# Substitutions in a minibinder against 2-ODD-C23.2

The target is homoarginine-6-hydroxylase 2-ODD-C23.2 from Arabidopsis thaliana.

Target sequence: MVIYHRKVVFTYVRAKRFYHFLNIEMVTDFKSLLPVIDISPLLAKCDDFDMAEDAGVVEVVGKLDRACRDVGFFYVIGHGISDDLINKVKEMTHQFFELPYEEKLKIKITPTAGYRGYQRIGVNFTSGKQDMHEAIDCYREFKQGKHGDIGKVLEGPNQWPGNPQEYKDLMEKYIKLCTDLSRNILRGISLALGGSPYEFEGKMLRDPFWVMRIIGYPGVNQENVIGCGAHTDYGLLTLINQDDDKTALQVKNVDGDWIPAIPIPGSFICNIGDMLTILSNGVYQSTLHKVINNSPKYRVCVAFFYETNFEAEVEPLDIFKEKHPRKETSQVAKRVVYGQHLINKVLTTFANLVENS

Starting minibinder: SEELINQADKLLLDVKYLIWYARMLMEQGDLEEARRLLQEATELINKAQEIVDRALKLNPDSEEAKRLLEHVKTSIDGLEQLLEEIKN

Computed backbone of the complex, before any changes:
């Protein structure tokens, strides 16, 4: 009997079994690990009008509820996106970042490029601390004038690498699949909160914006190099496709401990963001996470951020206020205009980039 | 053609939402309001089917329009089942 993914899946299973042998495993086993959720039953039924009655869907929804109430991070398997595509995304990203610096600068981020493009190592800061990574920033493309004066800042096409030549076509296919996957996961999350499947597809949510950060972390010979400082994500849901062979992502659990997000080949890491916290009336809390690099090897991470509509005025949804009333509502009750928040962040990030060049 | 696909997709989301709350109302015994929502869903499904048919006439090879046609068909079947249940 041949076992798949022996390095990762059996490392997880063997670590669990080893700690049980030493009589340690019962304390640290599940508090130290992120949930793994097979969402294939949800995906099989997500377009059916009676999906909530399916026993497989009910089980997935229960797992999503527990994960989102607890750590707010989980692995997604059974998602239907091929291993070949997931790996090609990382492989072509490695090829681009291996290019000479002058080649990467051909697509550098500028205001005239709609703040889309390449950022070199060391120009990004999180909470005042330098992030040791390079990146490509991409946003959903839209027609000129669609989002008024606020959106004018981000108008224009994404700057895709020309080398590798197929990069644009690959990434556009990947983005569509991630958008569809995120929407279907959010149907499960909506059910978990006690709504219909479609509460995150309402008027201000059914035409979602998206952000993609394509991130490269240089290898280091030192311990505890900050690749990306501690933060929460500000959208609804994040899908993370990362290199399989090094653990650098750390997630803060409800006990205040930083736990590693050990890569599982063929999975996405999925987490909730600040807009989902607001929309759920605070039932689900976005989670602090950071990237700490201890490896001499270069590491790629492709993060897809599923957001609200650009013009969304984000506030707790009425159904979730009714089903999950809060004793204290002051922090979650504040209305947020998503597009304005995004533009403010884009402009602040670019100003800091120019200052530190 | 893309405009027709977007219009149909929005209508089908509204249909799914109406069917969901109609089922919830039926479980609560509010059959009059449930029947009203199912009637509205019927009107939106018929409109969505017309739009998808137009999109397919403009581009018979559209995979998105073909997918939406299948969603229309399954929504019609689900709606008919609920309308039959509410009679009993």
């Amino acid at each position: 009997m041949v076992i798949y993914h022996r390095k990762v899946v059996f490392t997880y299973v063997r670590a669990k079994r080893f700690y049980h042998f030493l009589n340690i495993e019962m304390v640290t086993d599940f508090k130290s690990l992120l949930p793994v959720i097979d969402i294939s039953p949800l995906l099989a039924k997500c377009d059916d009008f009676d999906m909530a009655e399916d026993a497989g869907v009910v089980e997935v929804v229960g797992k999503l509820d527990r994960a989102c109430r607890d750590v707010g991070f989980f692995y997604v398997i059974g998602h239907g996106i091929s291993d070949d595509l997931i790996n090609k995304v990382k492989e072509m990203t490695h090829q681009f970042f291996e290019l000479p610096y002058e080649e990467k600068l051909k697509i550098k981020i500028t205001p005239t490029a709609g703040y889309r493009g390449y950022q070199r190592i060391g120009v990004n800061f999180t909470s005042g601390k330098q992030d040791m990574h390079e990146a490509i920033d991409c946003y959903r493309e839209f027609k000129q004038g669609k989002h008024g004066d606020i959106g004018k800042v981000l108008e224009g096409p994404n700057q895709w690498p020309g080398n590798p030549q197929e990069y644009k076509d690959l990434m556009e296919k990947y983005i569509k699949l991630c958008t569809d996957l995120s929407r279907n996961i959010l149907r499960g999350i909506s059910l978990a909160l006690g709504g219909s499947p479609y509460e995150f597809e309402g008027k201000m949510l059914r035409d979602p914006f998206w952000v993609m950060r394509i991130i490269g972390y240089p290898g280091v010979n030192q311990e505890n190099v900050i690749g990306c400082g501690a933060h929460t994500d500000y959208g609804l849901l994040t899908l993370i496709n990362q290199d399989d062979d090094k653990t650098a992502l750390q997630v803060k659990n409800v006990d205040g401990d930083w736990i590693p997000a050990i890569p599982i080949p063929g999975s996405f890491i999925c987490n909730i963001g600040d807009m989902l916290t607001i929309l759920s009336n605070g039932v689900y809390q976005s989670t602090l996470h950071k990237v700490i690099n201890n490896s001499p090897k270069y590491r790629v991470c492709v993060a897809f951020f599923y957001e609200t509509n650009f013009e969304a005025e984000v506030e707790p949804l009425d159904i979730f206020k009714e089903k999950h009333p809060r004793k204290e509502t002051s922090q979650v009750a504040k209305r947020v205009v998503y597009g304005q928040h995004l533009i403010n962040k884009v402009l602040t990030t670019f100003a800091n980039l120019v200052e530190n060049s | 053609s893309e405009e027709l696909i977007n219009q149909a997709d929005k209508l089908l989301l509204d249909v799914k939402y109406l069917i969901w709350y109609a089922r919830m109302l039926m479980e609560q015994g509010d059959l009059e309001e449930a029947r009203r929502l199912l009637q509205e869903a019927t009107e939106l499904i018929n409109k969505a089917q017309e739009i998808v048919d137009r999109a397919l006439k403009l581009n018979p090879d559209s995979e998105e329009a073909k997918r939406l046609l299948e969603h229309v068909k399954t929504s019609i079947d689900g709606l008919e089942q609920l309308l039959e249940e509410i009679k009993n």

Every structure and binding outcome here is a computational prediction, not a measurement.

## Lys16→Ile

What impact does Lys16→Ile have on the starting binder? Predicted binding strength decreases sharply. Lys16, in binder helix 1, forms a salt bridge with target Asp47 and rests against target Tyr198. With isoleucine, the binder cannot be placed reliably, plausibly because a short, uncharged side chain cannot replace that bridge. The starting design remains the template, the best so far and the basis for the next candidate.

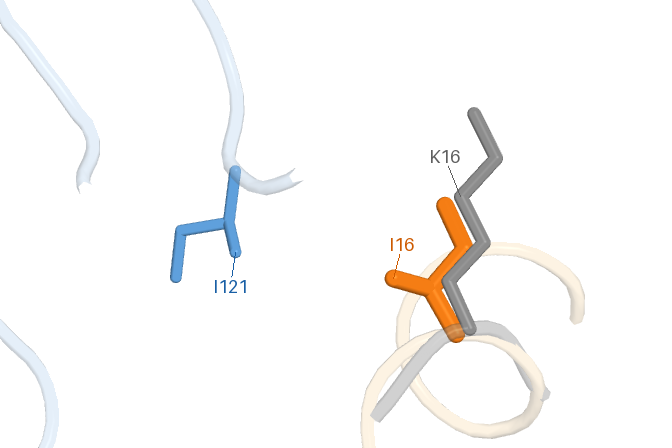
Lys16→Ile near target Ile121, with the old binder overlaid on the new pose, the old side chain gray, the new one orange and the target residue blue. Here and below, any dashes link polar atoms that lie close in one sampled model; a bond that most other predictions lack is treated as absent in the text.

## Ser75→Lys

Does Ser75→Lys weaken or strengthen binding? It greatly weakens predicted binding. Ser75, in binder helix 3, has no consistent target contact, yet lysine leaves the binding arrangement uncertain. A long, charged side chain may fit poorly here.

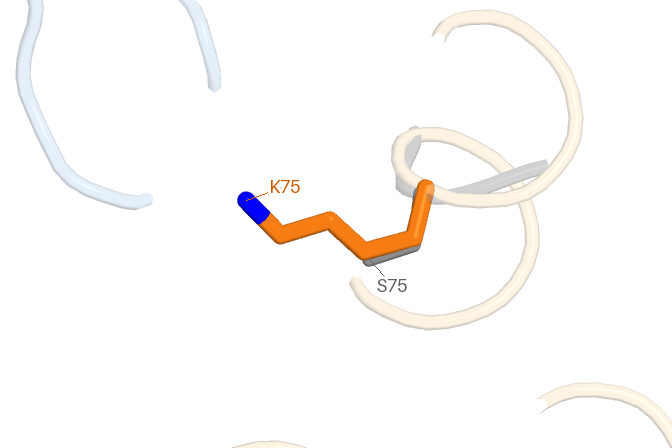
Ser75→Lys, with the old binder overlaid on the new pose.

## Ser75→Thr

Is there any binding benefit from Ser75→Thr? Yes, a predicted benefit. Neither residue steadily touches the target, although binder Lys16 gains a hydrogen bond to the backbone of target Asp47. The added methyl group may act indirectly by adjusting how the helices sit. Thr75 joins the template.

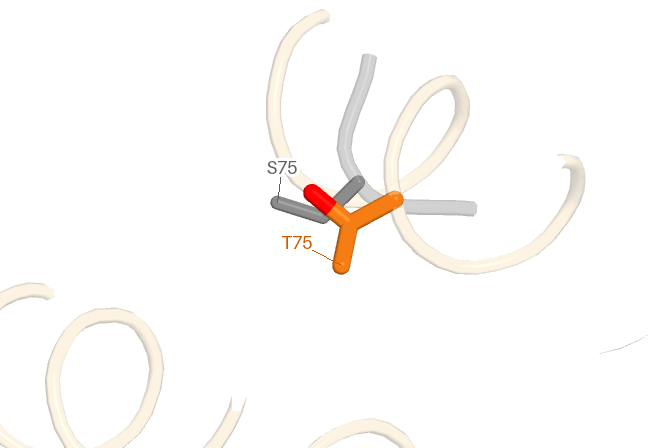
Ser75→Thr, with no target residue near enough to draw.

## Lys10→Trp and Thr74→Val

How do Lys10→Trp and Thr74→Val together affect binding strength? It is essentially unaffected in the prediction. In helix 1, Lys10 only grazes target Arg206, whereas tryptophan lies against Arg206 and Asp207. In helix 3, valine loses threonine's faint contact with target Phe49. Gains and losses may cancel, and the template is unchanged.

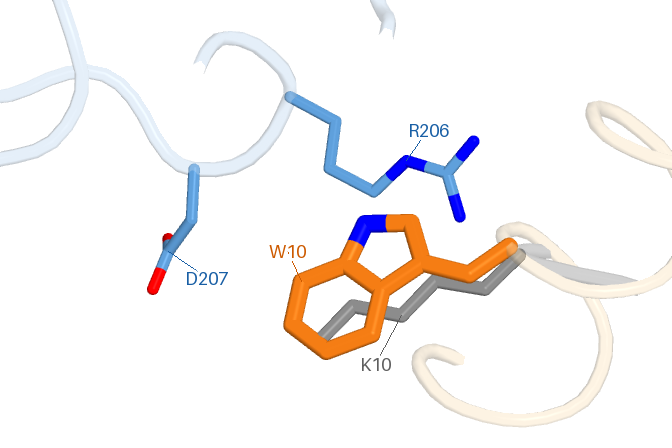
Lys10→Trp beside target Arg206 and Asp207.

## Tyr21→Lys and Thr74→Met

Do Tyr21→Lys and Thr74→Met weaken or strengthen binding? Neither; modelled binding holds about steady. Lysine gives up the hydrogen bond from Tyr21, in helix 1, to target Glu199. Met74 brushes target Phe49, as threonine does, and also Asp48, while binder Leu82 gains contact with Phe49. Either the hydrogen bond is dispensable or other changes compensate. Neither substitution is kept.

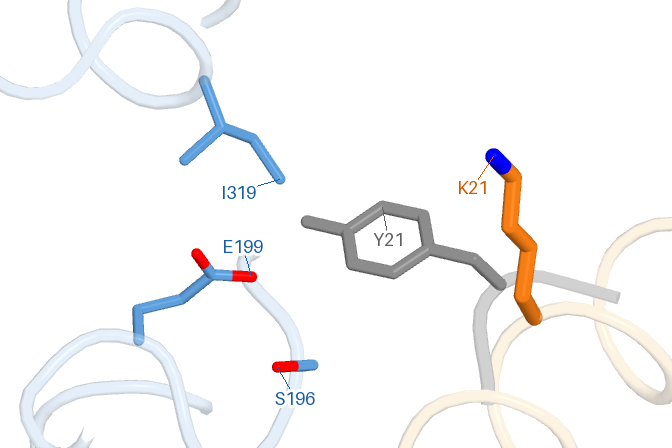
Tyr21→Lys with target Ser196, Glu199 and Ile319.

## Trp20→Tyr

Does Trp20→Tyr bring any binding benefit? Yes, computed binding improves. Trp20, in helix 1, lies along the target loop Gly195, Ser196 and Pro197. Tyrosine keeps those contacts, reaches target Ala52 and hydrogen-bonds to the Gly195 backbone. A ring tipped with a hydroxyl seems well suited to this loop. Tyr20 enters the template.

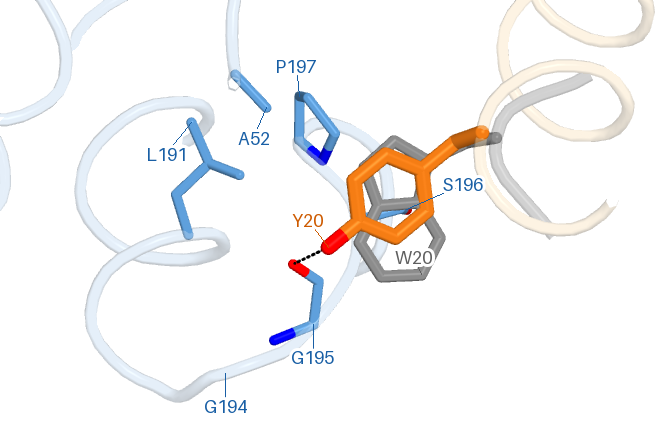
Trp20→Tyr among target residues including Ala52, Gly195, Ser196 and Pro197.

## Ile19→Val

What does Ile19→Val do to binding strength? It falls steeply in the prediction. Both side chains reach from helix 1 to target Phe49, but with valine, binder Lys16 loses contact with Phe49 and binder Leu13 with target Tyr198. Removing a single carbon may loosen the surrounding hydrophobic fit. Ile19 stays.

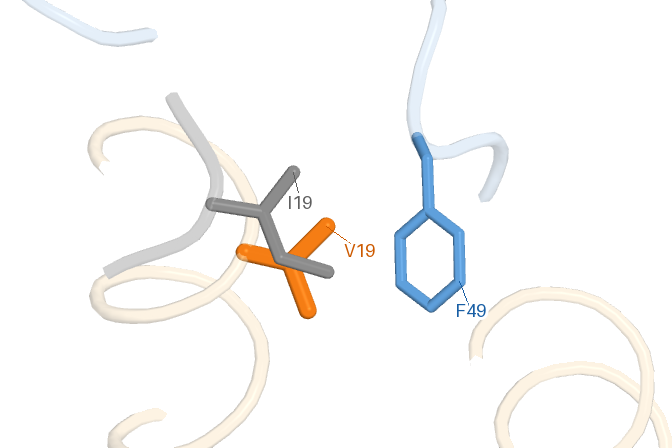
Ile19→Val beside target Phe49.

## Asn6→Lys

Is binding weaker or stronger with Asn6→Lys? It is predicted to be weaker. Neither residue at this helix 1 position holds a target contact. Farther along, binder Ile19 loses target Phe49, and binder Arg23 loses its salt bridge to target Glu53. Those losses may matter, but the contacts do not show how lysine would cause them. The template is unchanged.

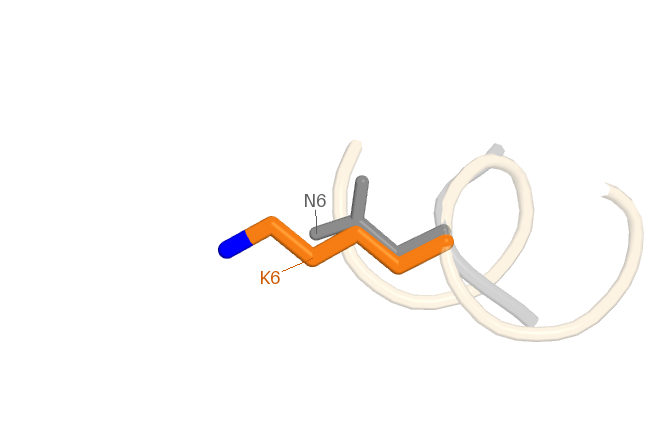
Asn6→Lys, with no target residue near enough to draw.

## Asn6→Trp

Is anything gained from Asn6→Trp? Yes, stronger binding is expected. Where asparagine has no steady partner, tryptophan meets target Asp207. Its broad ring probably extends the interface across a gap. Trp6 is carried forward.

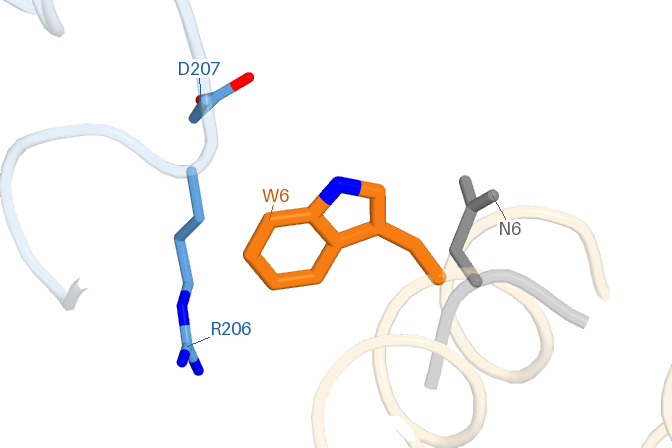
Asn6→Trp near target Arg206 and Asp207.

## Gly78→Glu

What is the impact of Gly78→Glu? Computed binding strength drops heavily. Gly78, in helix 3, lightly touches target Phe49, and glutamate yields no dependable model of the complex. A negative charge may be unwelcome beside that aromatic ring and the target's neighbouring Asp47 and Asp50. The candidate is set aside.

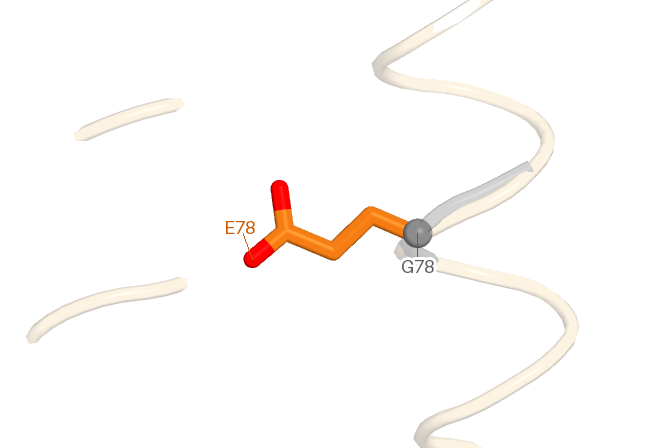
Gly78→Glu, with the old binder overlaid on the new pose.

## Lys16→Val and Tyr20→Asn

Do Lys16→Val and Tyr20→Asn weaken or strengthen binding? They severely weaken it in the prediction. In the template, Lys16 engages target Asp47, Phe49 and Tyr198, while Tyr20 covers target Ala52 and Gly195 through Pro197. The candidate has no reliable placement. Both replacements probably lack the necessary reach, though their effects cannot be separated. Neither is kept.

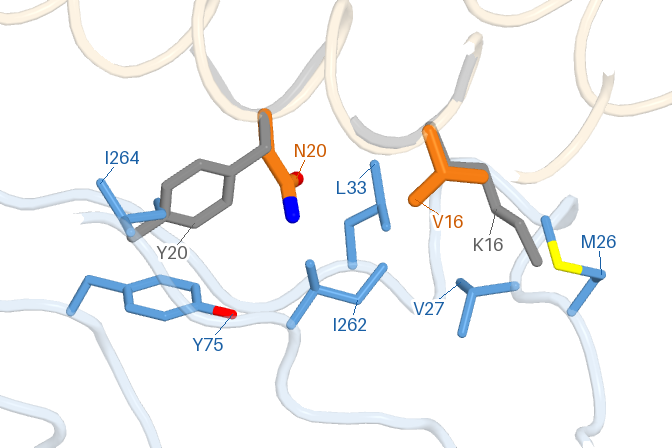
Lys16→Val and Tyr20→Asn, with the old binder overlaid on the new pose near target Met26, Val27, Leu33, Tyr75, Ile262 and Ile264.

## Tyr20→Trp

With Trp6 in place, is there any benefit from Tyr20→Trp? None; it is a predicted liability. Tryptophan still covers target Gly195 through Pro197, but loses the Ala52 contact and the hydrogen bond to Gly195. This mirrors the earlier comparison and again suggests that tyrosine fits the loop better. Tyr20 stays.

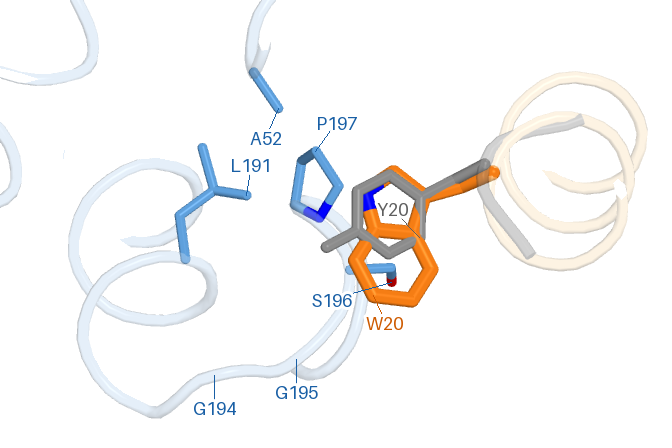
Tyr20→Trp with target Ala52, Leu191 and Gly194 through Pro197.

## Leu13→Ile and Tyr21→Leu

How does binding strength respond to Leu13→Ile with Tyr21→Leu? A large decrease is predicted. Ile13, in helix 1, retains leucine's contacts with target Tyr198 and Glu201. Leu21 loses tyrosine's hydrogen bonds to target Ser196 and Glu199, and binder Tyr20 loses hold of target Gly195. These losses may contribute, but an earlier candidate tolerates replacing Tyr21, so neither substitution can be singled out. The template stands.

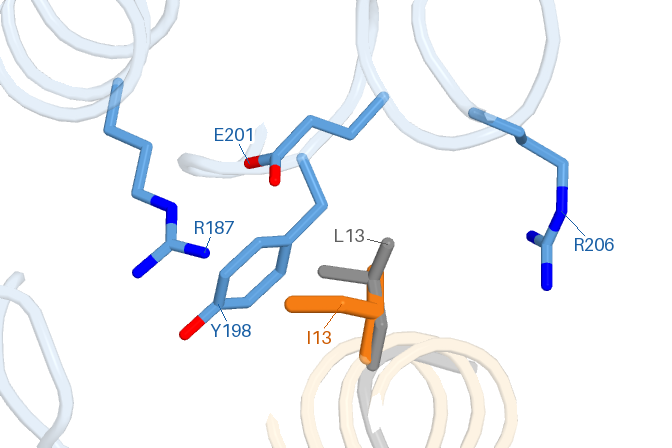
Leu13→Ile among target Arg187, Tyr198, Glu201 and Arg206.

## Tyr20→His

Does Tyr20→His weaken or strengthen binding? It weakens modelled binding. Histidine keeps tyrosine's contacts with target Ser196 and Pro197 but loses Ala52 and Gly195, including the backbone hydrogen bond. The smaller ring apparently spans too little of this surface. The template keeps Tyr20.

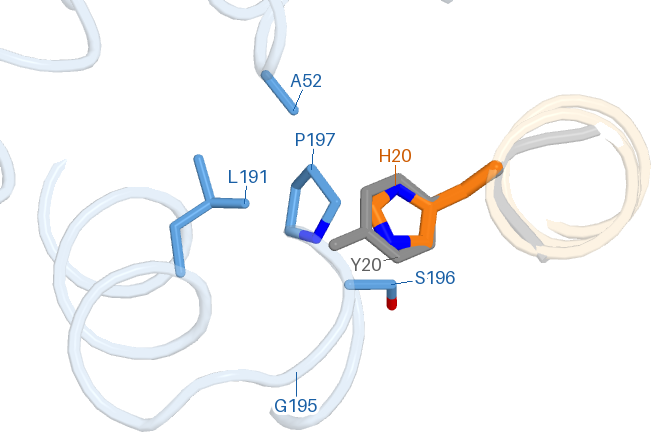
Tyr20→His with target Ala52, Leu191, Gly195, Ser196 and Pro197.

## Leu13→Val and Gly78→Tyr

Is there any binding benefit from Leu13→Val with Gly78→Tyr? Yes, a predicted benefit. Val13 preserves contact with target Tyr198 and Glu201, while Tyr78 turns glycine's glancing touch on target Phe49 into real packing. Binder Lys16 forms a salt bridge with target Asp47, although binder Tyr20 loses its contact with Ala52 and its hydrogen bond to Gly195. Aromatic packing is a plausible source of the gain, but neither substitution is tested alone. Both are kept.

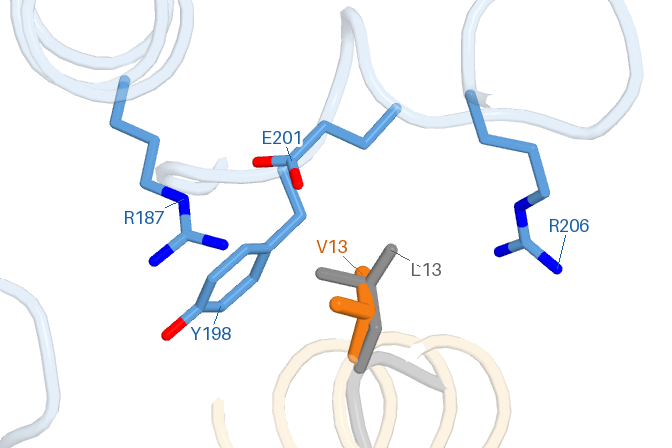
Leu13→Val among target Arg187, Tyr198, Glu201 and Arg206.

## What the target wants from a binder

The best design carries Asn6→Trp, Leu13→Val, Trp20→Tyr, Ser75→Thr and Gly78→Tyr, and its predicted binding is far better than that of the starting design.

Final sequence: SEELIWQADKLLVDVKYLIYYARMLMEQGDLEEARRLLQEATELINKAQEIVDRALKLNPDSEEAKRLLEHVKTTIDYLEQLLEEIKN

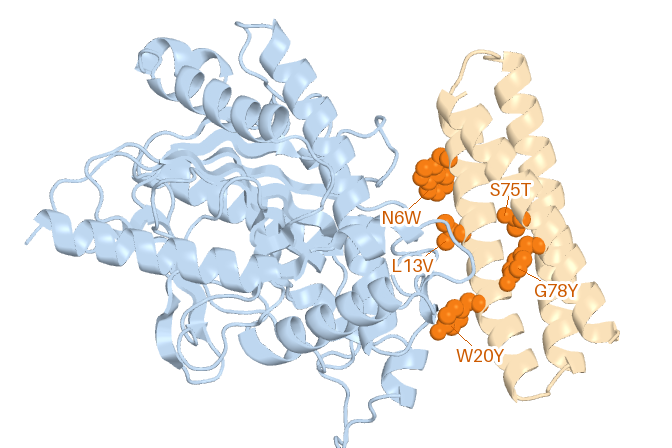
The whole final complex, with the target pale blue, the binder pale orange and side chains that differ from the start as orange spheres.

The predictions favor a binder whose helix 1 spans the target loops around Phe49 and Tyr198. Target Phe49 appears to want close, largely nonpolar packing, supplied in the final design by binder Ile19, with Thr75 and Tyr78 from helix 3. Long, positive side chains at binder positions 16 and 23 pair with target Asp47 and Glu53.

Against target Gly195 through Pro197, tyrosine is favored at binder position 20 over tryptophan or histidine, while Tyr21 offers hydrogen bonds next to it. An aliphatic residue at binder position 13 meets target Tyr198. Binder Trp6 extends the interface to target Arg206 and Asp207, and binder Asp14 pairs with that arginine.

On the binder, the predictions disfavor replacing Lys16 with a branched hydrophobic residue, shortening Ile19, combining Ile13 with Leu21, and placing lysine at position 6 or 75 or glutamate at 78.